# Shaping a minibinder against a bacterial DUF5615 protein

The starting design is a 67-residue minibinder that lays two helices and their connecting loop against a mostly helical patch of a bacterial DUF5615 domain-containing protein. All structures and binding effects described here are computed, and none has been tested in the laboratory.

Target sequence: MSQIRLYLDEDIQKQALILALRNSGIDVLTTSEANRISYVDEEQLIWATEQGRVIYSFNRRDFSSLHSQFIAKNRNHAGIILAQQQRYSVGEQMRGILNLMAAKSAEEMINKLEYLGAYIRDK

Starting binder: QEEEEEEEDEDEEERRRLRELEEEEEKIAVKIYFAFFGPGMDVDIFEEFMRIMKKIFKYLRKFRKNQ

This is the structural model for those sequences.
Amino acid sequence: MSQIRLYLDEDIQKQALILALRNSGIDVLTTSEANRISYVDEEQLIWATEQGRVIYSFNRRDFSSLHSQFIAKNRNHAGIILAQQQRYSVGEQMRGILNLMAAKSAEEMINKLEYLGAYIRDK
Amino acid sequence: QEEEEEEEDEDEEERRRLRELEEEEEKIAVKIYFAFFGPGMDVDIFEEFMRIMKKIFKYLRKFRKNQ
């Protein structure tokens, strides 16, 4: 079972979050670092899957729709984590991501859609 | 009408500058956290630390603005 590796959508370019994740030992790649800002959400999901990375995104509508389409067409993806934009502080996002990563391996995230909010209030 | 648009652009620019400052302050707070507490994340402490640092930076912005 492998640790989740993250691919952060262009909407998640908060350097404080990226720094906190990396200092916690989490493998993070951004769309900017991959030079893929110009790619549409489906291409992002396909590419992240090829890299074995779970997408973390604020774009709940597009990625939830893509998830449903992939499942319906029997196409695999490496996993999707969705959060509401500007709903959560950096600390809350760290809590959610760390709790999710403690509960699920990278293998267990295959074809899964998770909402970060479910992992923030895990007390 | 064009004057109203320029005023709205200036107000939006000021809001953008504040957001950029807050983002930089957040990054600084994360750096201080790891410098002080070392590697390894205690999310309860981290979350409270970030909350406190946000309040401190808001105060310091007011102090700096008055100088």
């Amino acid at each position: 079972m492998s640790q989740i590796r993250l691919y952060l959508d262009e909407d998640i370019q908060k350097q404080a979050l990226i720094l906190a994740l990396r200092n916690s030992g989490i493998d993070v790649l951004t769309t900017s670092e991959a030079n893929r800002i110009s790619y549409v959400d489906e291409e992002q999901l396909i590419w992240a899957t090829e890299q074995g990375r779970v997408i973390y995104s604020f774009n709940r509508r597009d990625f939830s729709s893509l998830h449903s389409q992939f499942i319906a067409k029997n196409r695999n993806h490496a996993g999707i984590i969705l959060a509401q934009q500007q709903r959560y502080s950096v600390g809350e996002q760290m809590r959610g991501i760390l709790n999710l990563m403690a509960a699920k391996s990278a293998e267990e995230m295959i074809n899964k859609l998770e909402y970060l909010g479910a992992y923030i209030r895990d007390k | 009408q064009e004057e109203e648009e320029e005023e709205e652009d200036e107000d939006e620019e000021e809001r953008r500058r504040l957001r950029e400052l807050e983002e930089e302050e957040e990054k600084i707070a994360v750096k201080i956290y790891f410098a002080f507490f070392g590697p390894g994340m205690d999310v309860d402490i981290f979350e409270e630390f970030m909350r406190i640092m946000k309040k401190i930076f808001k105060y310091l912005r007011k102090f700096r603005k008055n100088q």

On the binder's first helix, Val30, Lys31 and Phe34 cover the target's Ala16, Leu19, Ala20 and Asn23, while Glu26 forms a salt bridge with the target's Lys14. Met41, in the binder's loop, rests on the target's Leu98. From the second helix, Phe46 lies across the target's Ala20, Val90, Gly91 and Met94, and Val43, Asp44 and Glu47 gather around its Arg95.

Each mutant is built on the working design, the best so far, and compared with it. Swapped residues always belong to the binder.

## The loop and its flanking helices

The first mutant has threonine in place of both Met41 and Glu47, and it is a poorer predicted binder. Thr41 loses contact with the target's Leu98 and only grazes Ser24. Thr47 still lies on the target's Gly91 but cannot form the salt bridge to Arg95. Either loss could matter, and the starting design stays.

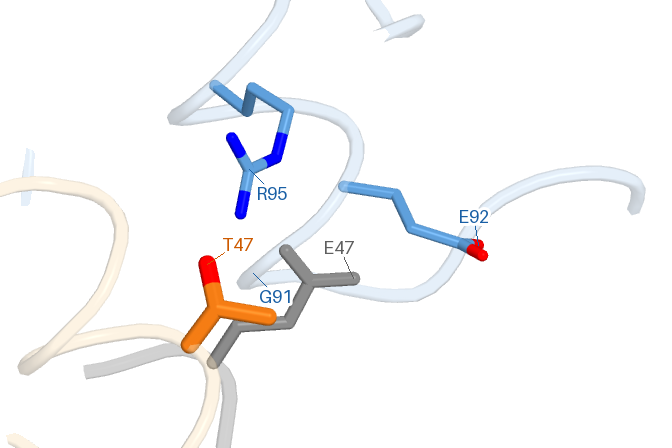
Threonine in place of Glu47 near the target's Gly91, Glu92 and Arg95, with the old side chain gray, the new one orange and target residues blue. In every panel, a dashed line is a polar contact in that particular model; the text goes by what most predictions agree on, which may be fewer bonds.

With lysine in place of Gly40 and isoleucine in place of Val43, the modelled interface improves. Position 40 has no lasting contact with the target either way. Valine touched only the target's Arg95, whereas isoleucine, one carbon larger, also reaches Met94 and Leu98. Fuller hydrophobic packing is the likely explanation, though the swaps are not tested separately. Both enter the working design.

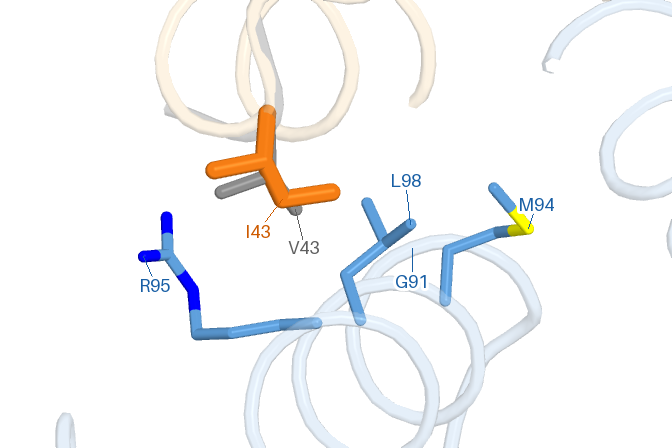
Isoleucine in place of Val43, with the target's Met94, Arg95 and Leu98.

Next come tyrosine in place of Phe34 and isoleucine in place of Met41, and computed binding goes down sharply. Tyr34 keeps the packing on the target's Ala20 and Asn23 and adds hydrogen bonds to Ser24 and the Ala20 backbone. Ile41 settles on the target's Leu98, which methionine only brushes in the working design. These contacts do not explain the drop, although a hydroxyl can cost more to strip of water than its hydrogen bonds repay.

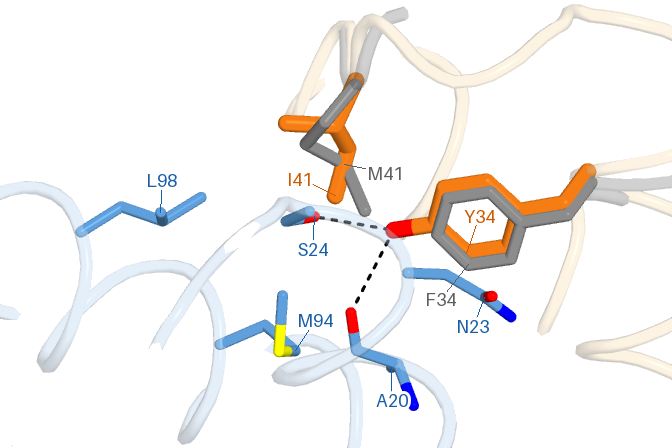
Tyrosine in place of Phe34 and isoleucine in place of Met41, with the target's Ala20, Asn23, Ser24 and Leu98.

Putting methionine in place of Phe34 and isoleucine in place of Asp44 is predicted to destabilize the complex. Met34 holds the target's Asn23 but loses Ala20, and Ile44 gives up the salt bridge to Arg95 with nothing in return. New contacts elsewhere, including a hydrogen bond from the binder's Gly38 backbone to the target's Asn23, apparently fail to compensate.

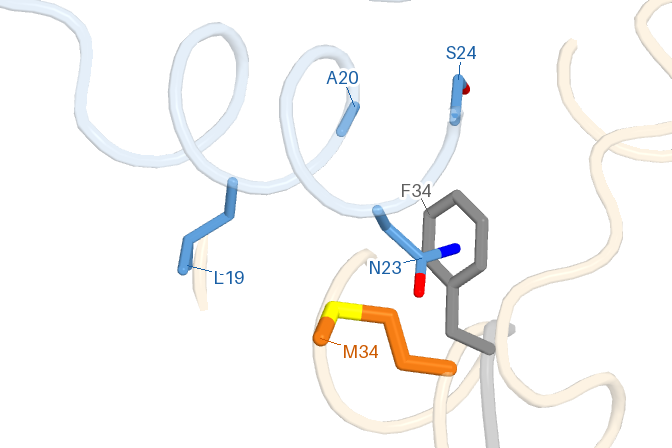
Methionine in place of Phe34, with the target's Ala20, Asn23 and Ser24.

The mutant with leucine in place of Phe46 and phenylalanine in place of Glu47 is a far poorer predicted binder. Its position on the target is too uncertain for contacts to be read. It removes both the ring spanning the target's two helices and a charged partner of Arg95, and either might be needed to seat the binder.

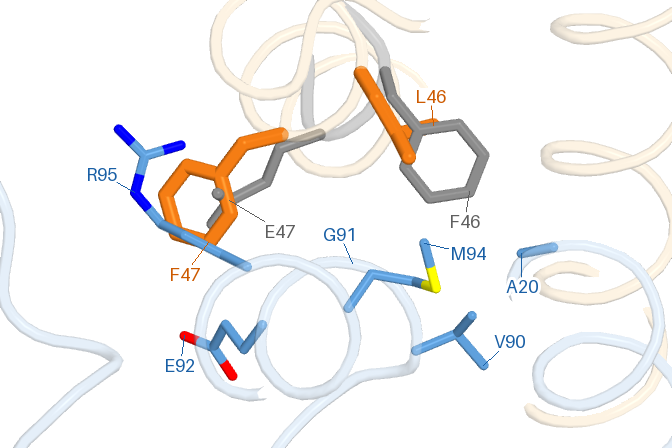
Leucine in place of Phe46 and phenylalanine in place of Glu47, with the target's Ala20, Val90, Gly91, Met94 and Arg95.

## Around the target's Gln15 and Arg95

Glycine in place of Asp9, together with valine in place of Lys27, is predicted to boost binding. Position 9 stays clear of the target. Lys27 packed against the target's Gln15, and valine keeps that contact while adding Ala16. A compact nonpolar group plausibly suits alanine's methyl better than a long charged chain does, but a contribution from Gly9 cannot be excluded. The working design takes both swaps.

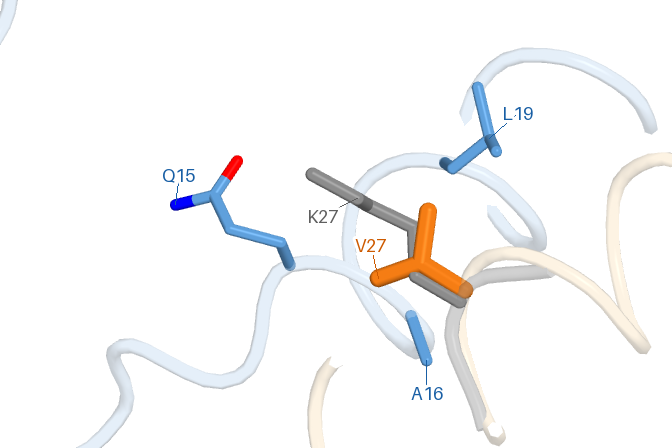
Valine in place of Lys27, with the target's Gln15, Ala16 and Leu19.

The modelled interface deteriorates with histidine in place of Ile43 and asparagine in place of Asp44. His43 stays on the target's Arg95 and hydrogen bonds to Asn99, but leaves Met94 and Leu98. Asn44 resembles aspartate in shape yet lacks its charge, and the salt bridge to Arg95 disappears. The new hydrogen bond seems a poor trade for the lost packing and charge pairing.

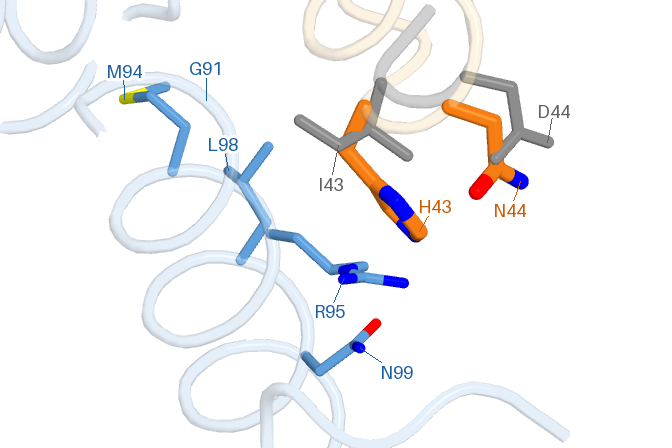
Histidine in place of Ile43 and asparagine in place of Asp44, with the target's Met94, Arg95, Leu98 and Asn99.

## The periphery of the binding face

Valine in place of Leu18 and lysine in place of Phe63 leave computed binding about the same. Neither position engages the target before or after, which probably explains why even exchanging a ring for a charge has so little effect. The swaps are not kept.

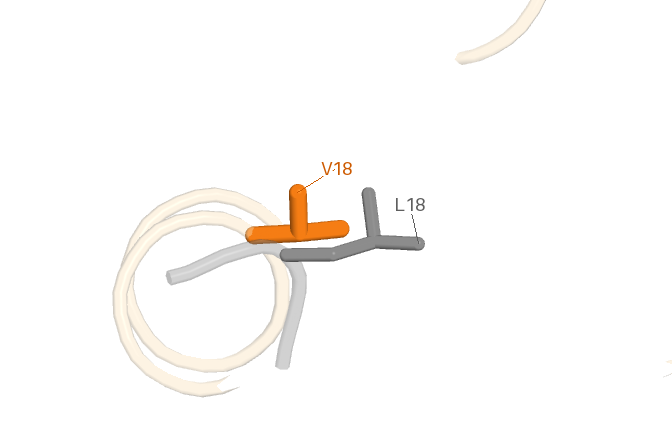
Valine in place of Leu18, with no target residue near enough to show.

With serine in place of Ala35 and isoleucine in place of Phe36, the modelled interface is essentially unchanged. Although they directly follow Phe34, neither makes a steady target contact in either form. A helix turns about 100 degrees per residue, so sequence neighbours can face quite different surroundings. The working design stays as it is.

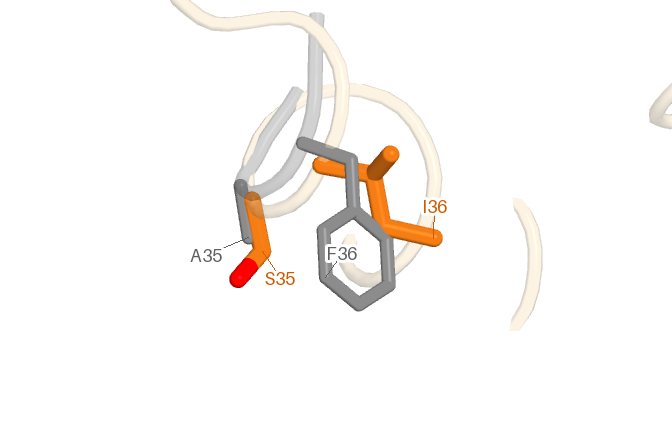
Serine in place of Ala35 and isoleucine in place of Phe36, with no target residue close by.

Arginine in place of both Lys31 and Lys65 gives a comparable predicted binder, and is not carried forward. Arg31 packs on the target's Leu19 just as lysine did, presumably because both offer a long hydrocarbon stem. Position 65 remains out of contact.

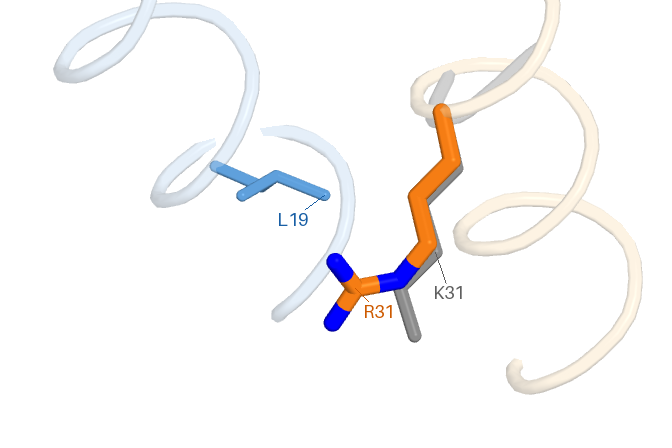
Arginine in place of Lys31, beside the target's Leu19.

## The charged rim and the nonpolar centre

Glutamine in place of Lys31 and proline in place of Glu47 are predicted to diminish binding. The shorter Gln31 hardly reaches the target's Leu19. Pro47 stays on the target's Gly91 but has no charge to offer Arg95, and the binder's Ile43 slips off the target's Met94. Proline also lacks the backbone hydrogen that helices use for bonding, so it may disturb the local shape.

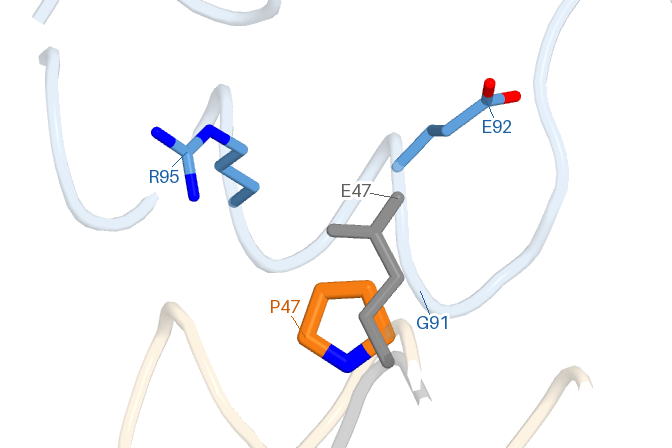
Proline in place of Glu47, with the target's Gly91, Glu92 and Arg95.

When the binder has alanine in place of Glu26 and arginine in place of Glu47, the modelled interface deteriorates severely. The salt bridges from these positions to the target's Lys14 and Arg95 both vanish, and Arg47 sets a positive charge beside Arg95. The binder's Glu23 picks up hydrogen bonds to the backbone of the target's Gln15 and Ala16, apparently too little to offset this.

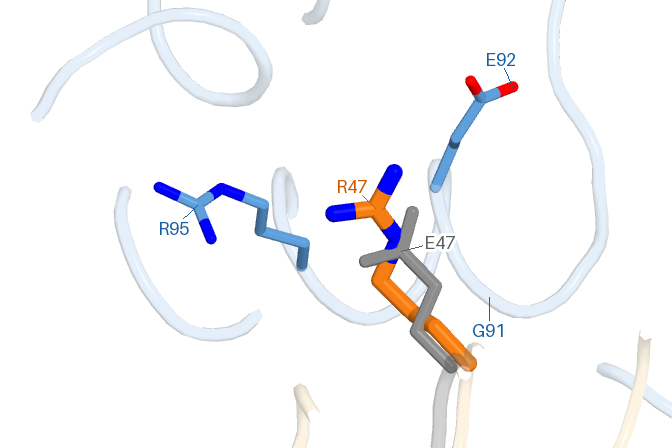
Arginine in place of Glu47, with the target's Gly91, Glu92 and Arg95.

Computed binding goes down with isoleucine in place of Phe34 and lysine in place of Glu47. Ile34, like methionine earlier, keeps the target's Asn23 and loses Ala20. Glu47 sits near the target's similarly charged Glu92, so a positive residue might seem attractive. Lys47 does pack on Glu92, but it also meets the like charge of Arg95, suggesting that Arg95 is the more important neighbour.

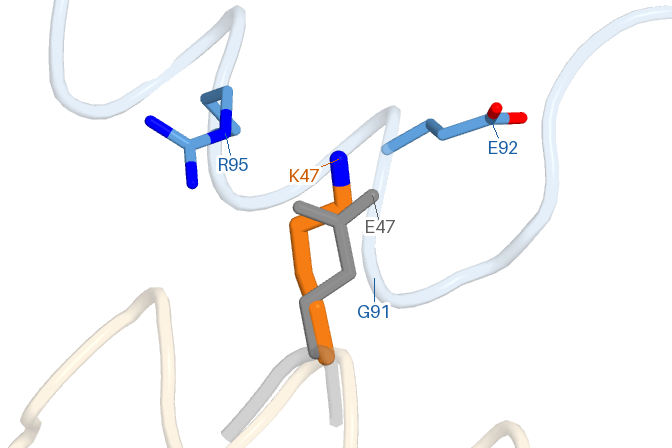
Lysine in place of Glu47, with the target's Gly91, Glu92 and Arg95.

Leucine in place of Phe34 with arginine in place of Ile43 is predicted to destabilize the complex greatly. Leu34 also fails to reach the target's Ala20. Arg43 behaves much as histidine did, hydrogen bonding to the target's Asn99 while abandoning Met94 and Leu98. Thinner nonpolar packing at both sites probably accounts for the result.

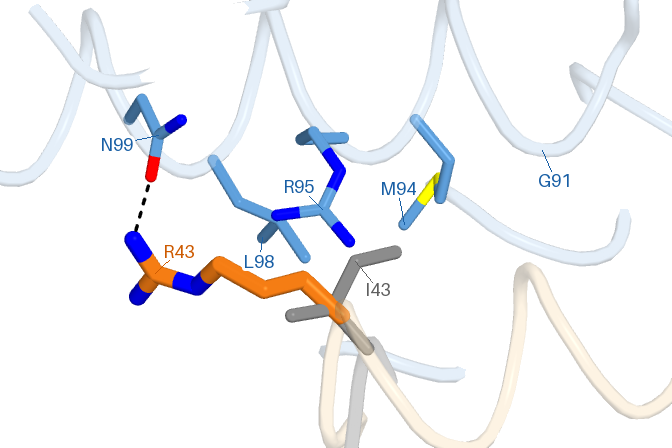
Arginine in place of Ile43, with the target's Met94, Arg95, Leu98 and Asn99.

A mutant carrying arginine in place of Glu26 and tyrosine in place of Phe34 is a poorer predicted binder. Arg26 cannot pair with the target's Lys14 and merely skims Ala16 and Val90. Tyr34 again hydrogen bonds to the target's Ser24 and Ala20 backbone, this time without packing on Ala20. Those bonds bring no net gain in either tyrosine mutant, though the accompanying swaps obscure tyrosine's own effect.

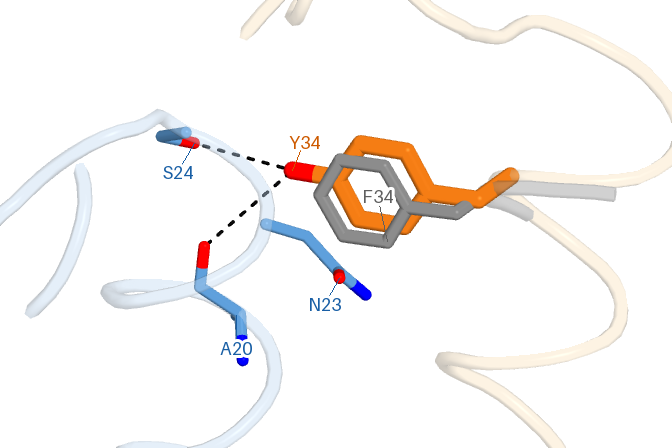
Tyrosine in place of Phe34, with the target's Ala20, Asn23 and Ser24.

With tryptophan in place of Glu26 and aspartate in place of Glu47, computed binding goes down steeply. No reliable binding arrangement emerges, so any explanation is tentative. Tryptophan puts bulk where a charge paired with the target's Lys14, and aspartate, though still negative, may be too short to engage Arg95 as glutamate did.

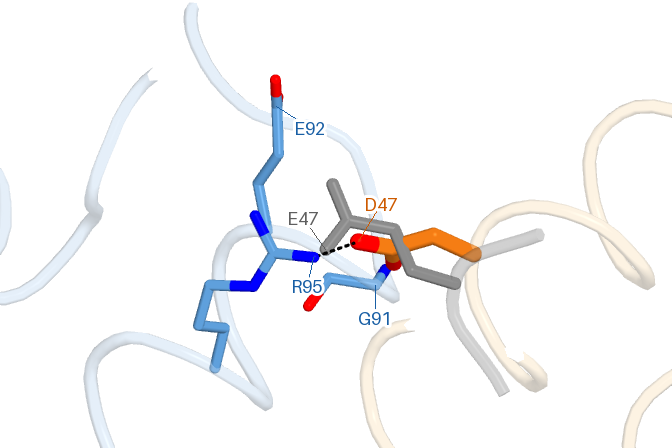
Aspartate in place of Glu47, with the target's Gly91, Glu92 and Arg95.

## What this target wants from a binder

The best design overall carries Gly9, Val27, Lys40 and Ile43. It is a far better predicted binder than the starting design, and its interface is modelled with confidence.

Final binder: QEEEEEEEGEDEEERRRLRELEEEEEVIAVKIYFAFFGPKMDIDIFEEFMRIMKKIFKYLRKFRKNQ

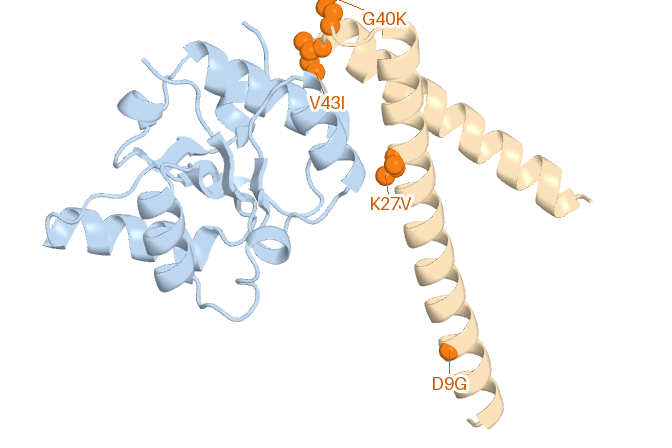
The final complex, with the target pale blue, the binder pale orange and side chains that differ from the start as orange spheres.

The predictions favor a nonpolar centre bordered by negative charges, although paired swaps leave each residue's share uncertain. On the binder, compact hydrophobic residues suit position 27, against the target's Gln15 and Ala16, and position 43, against Met94, Arg95 and Leu98. Val30, never varied, covers the target's Ala16, Leu19 and Ala20, while Met41 lies by Leu98. Phenylalanine is favored at binder positions 34 and 46, and a long lysine or arginine at 31 covers the target's Leu19.

At the rim, the predictions favor glutamate at 26 for the target's Lys14, with aspartate at 44 and glutamate at 47 for its Arg95. They argue against neutralizing or reversing those charges, replacing the phenylalanines with nonaromatic side chains, or giving up hydrophobic packing to gain a hydrogen bond.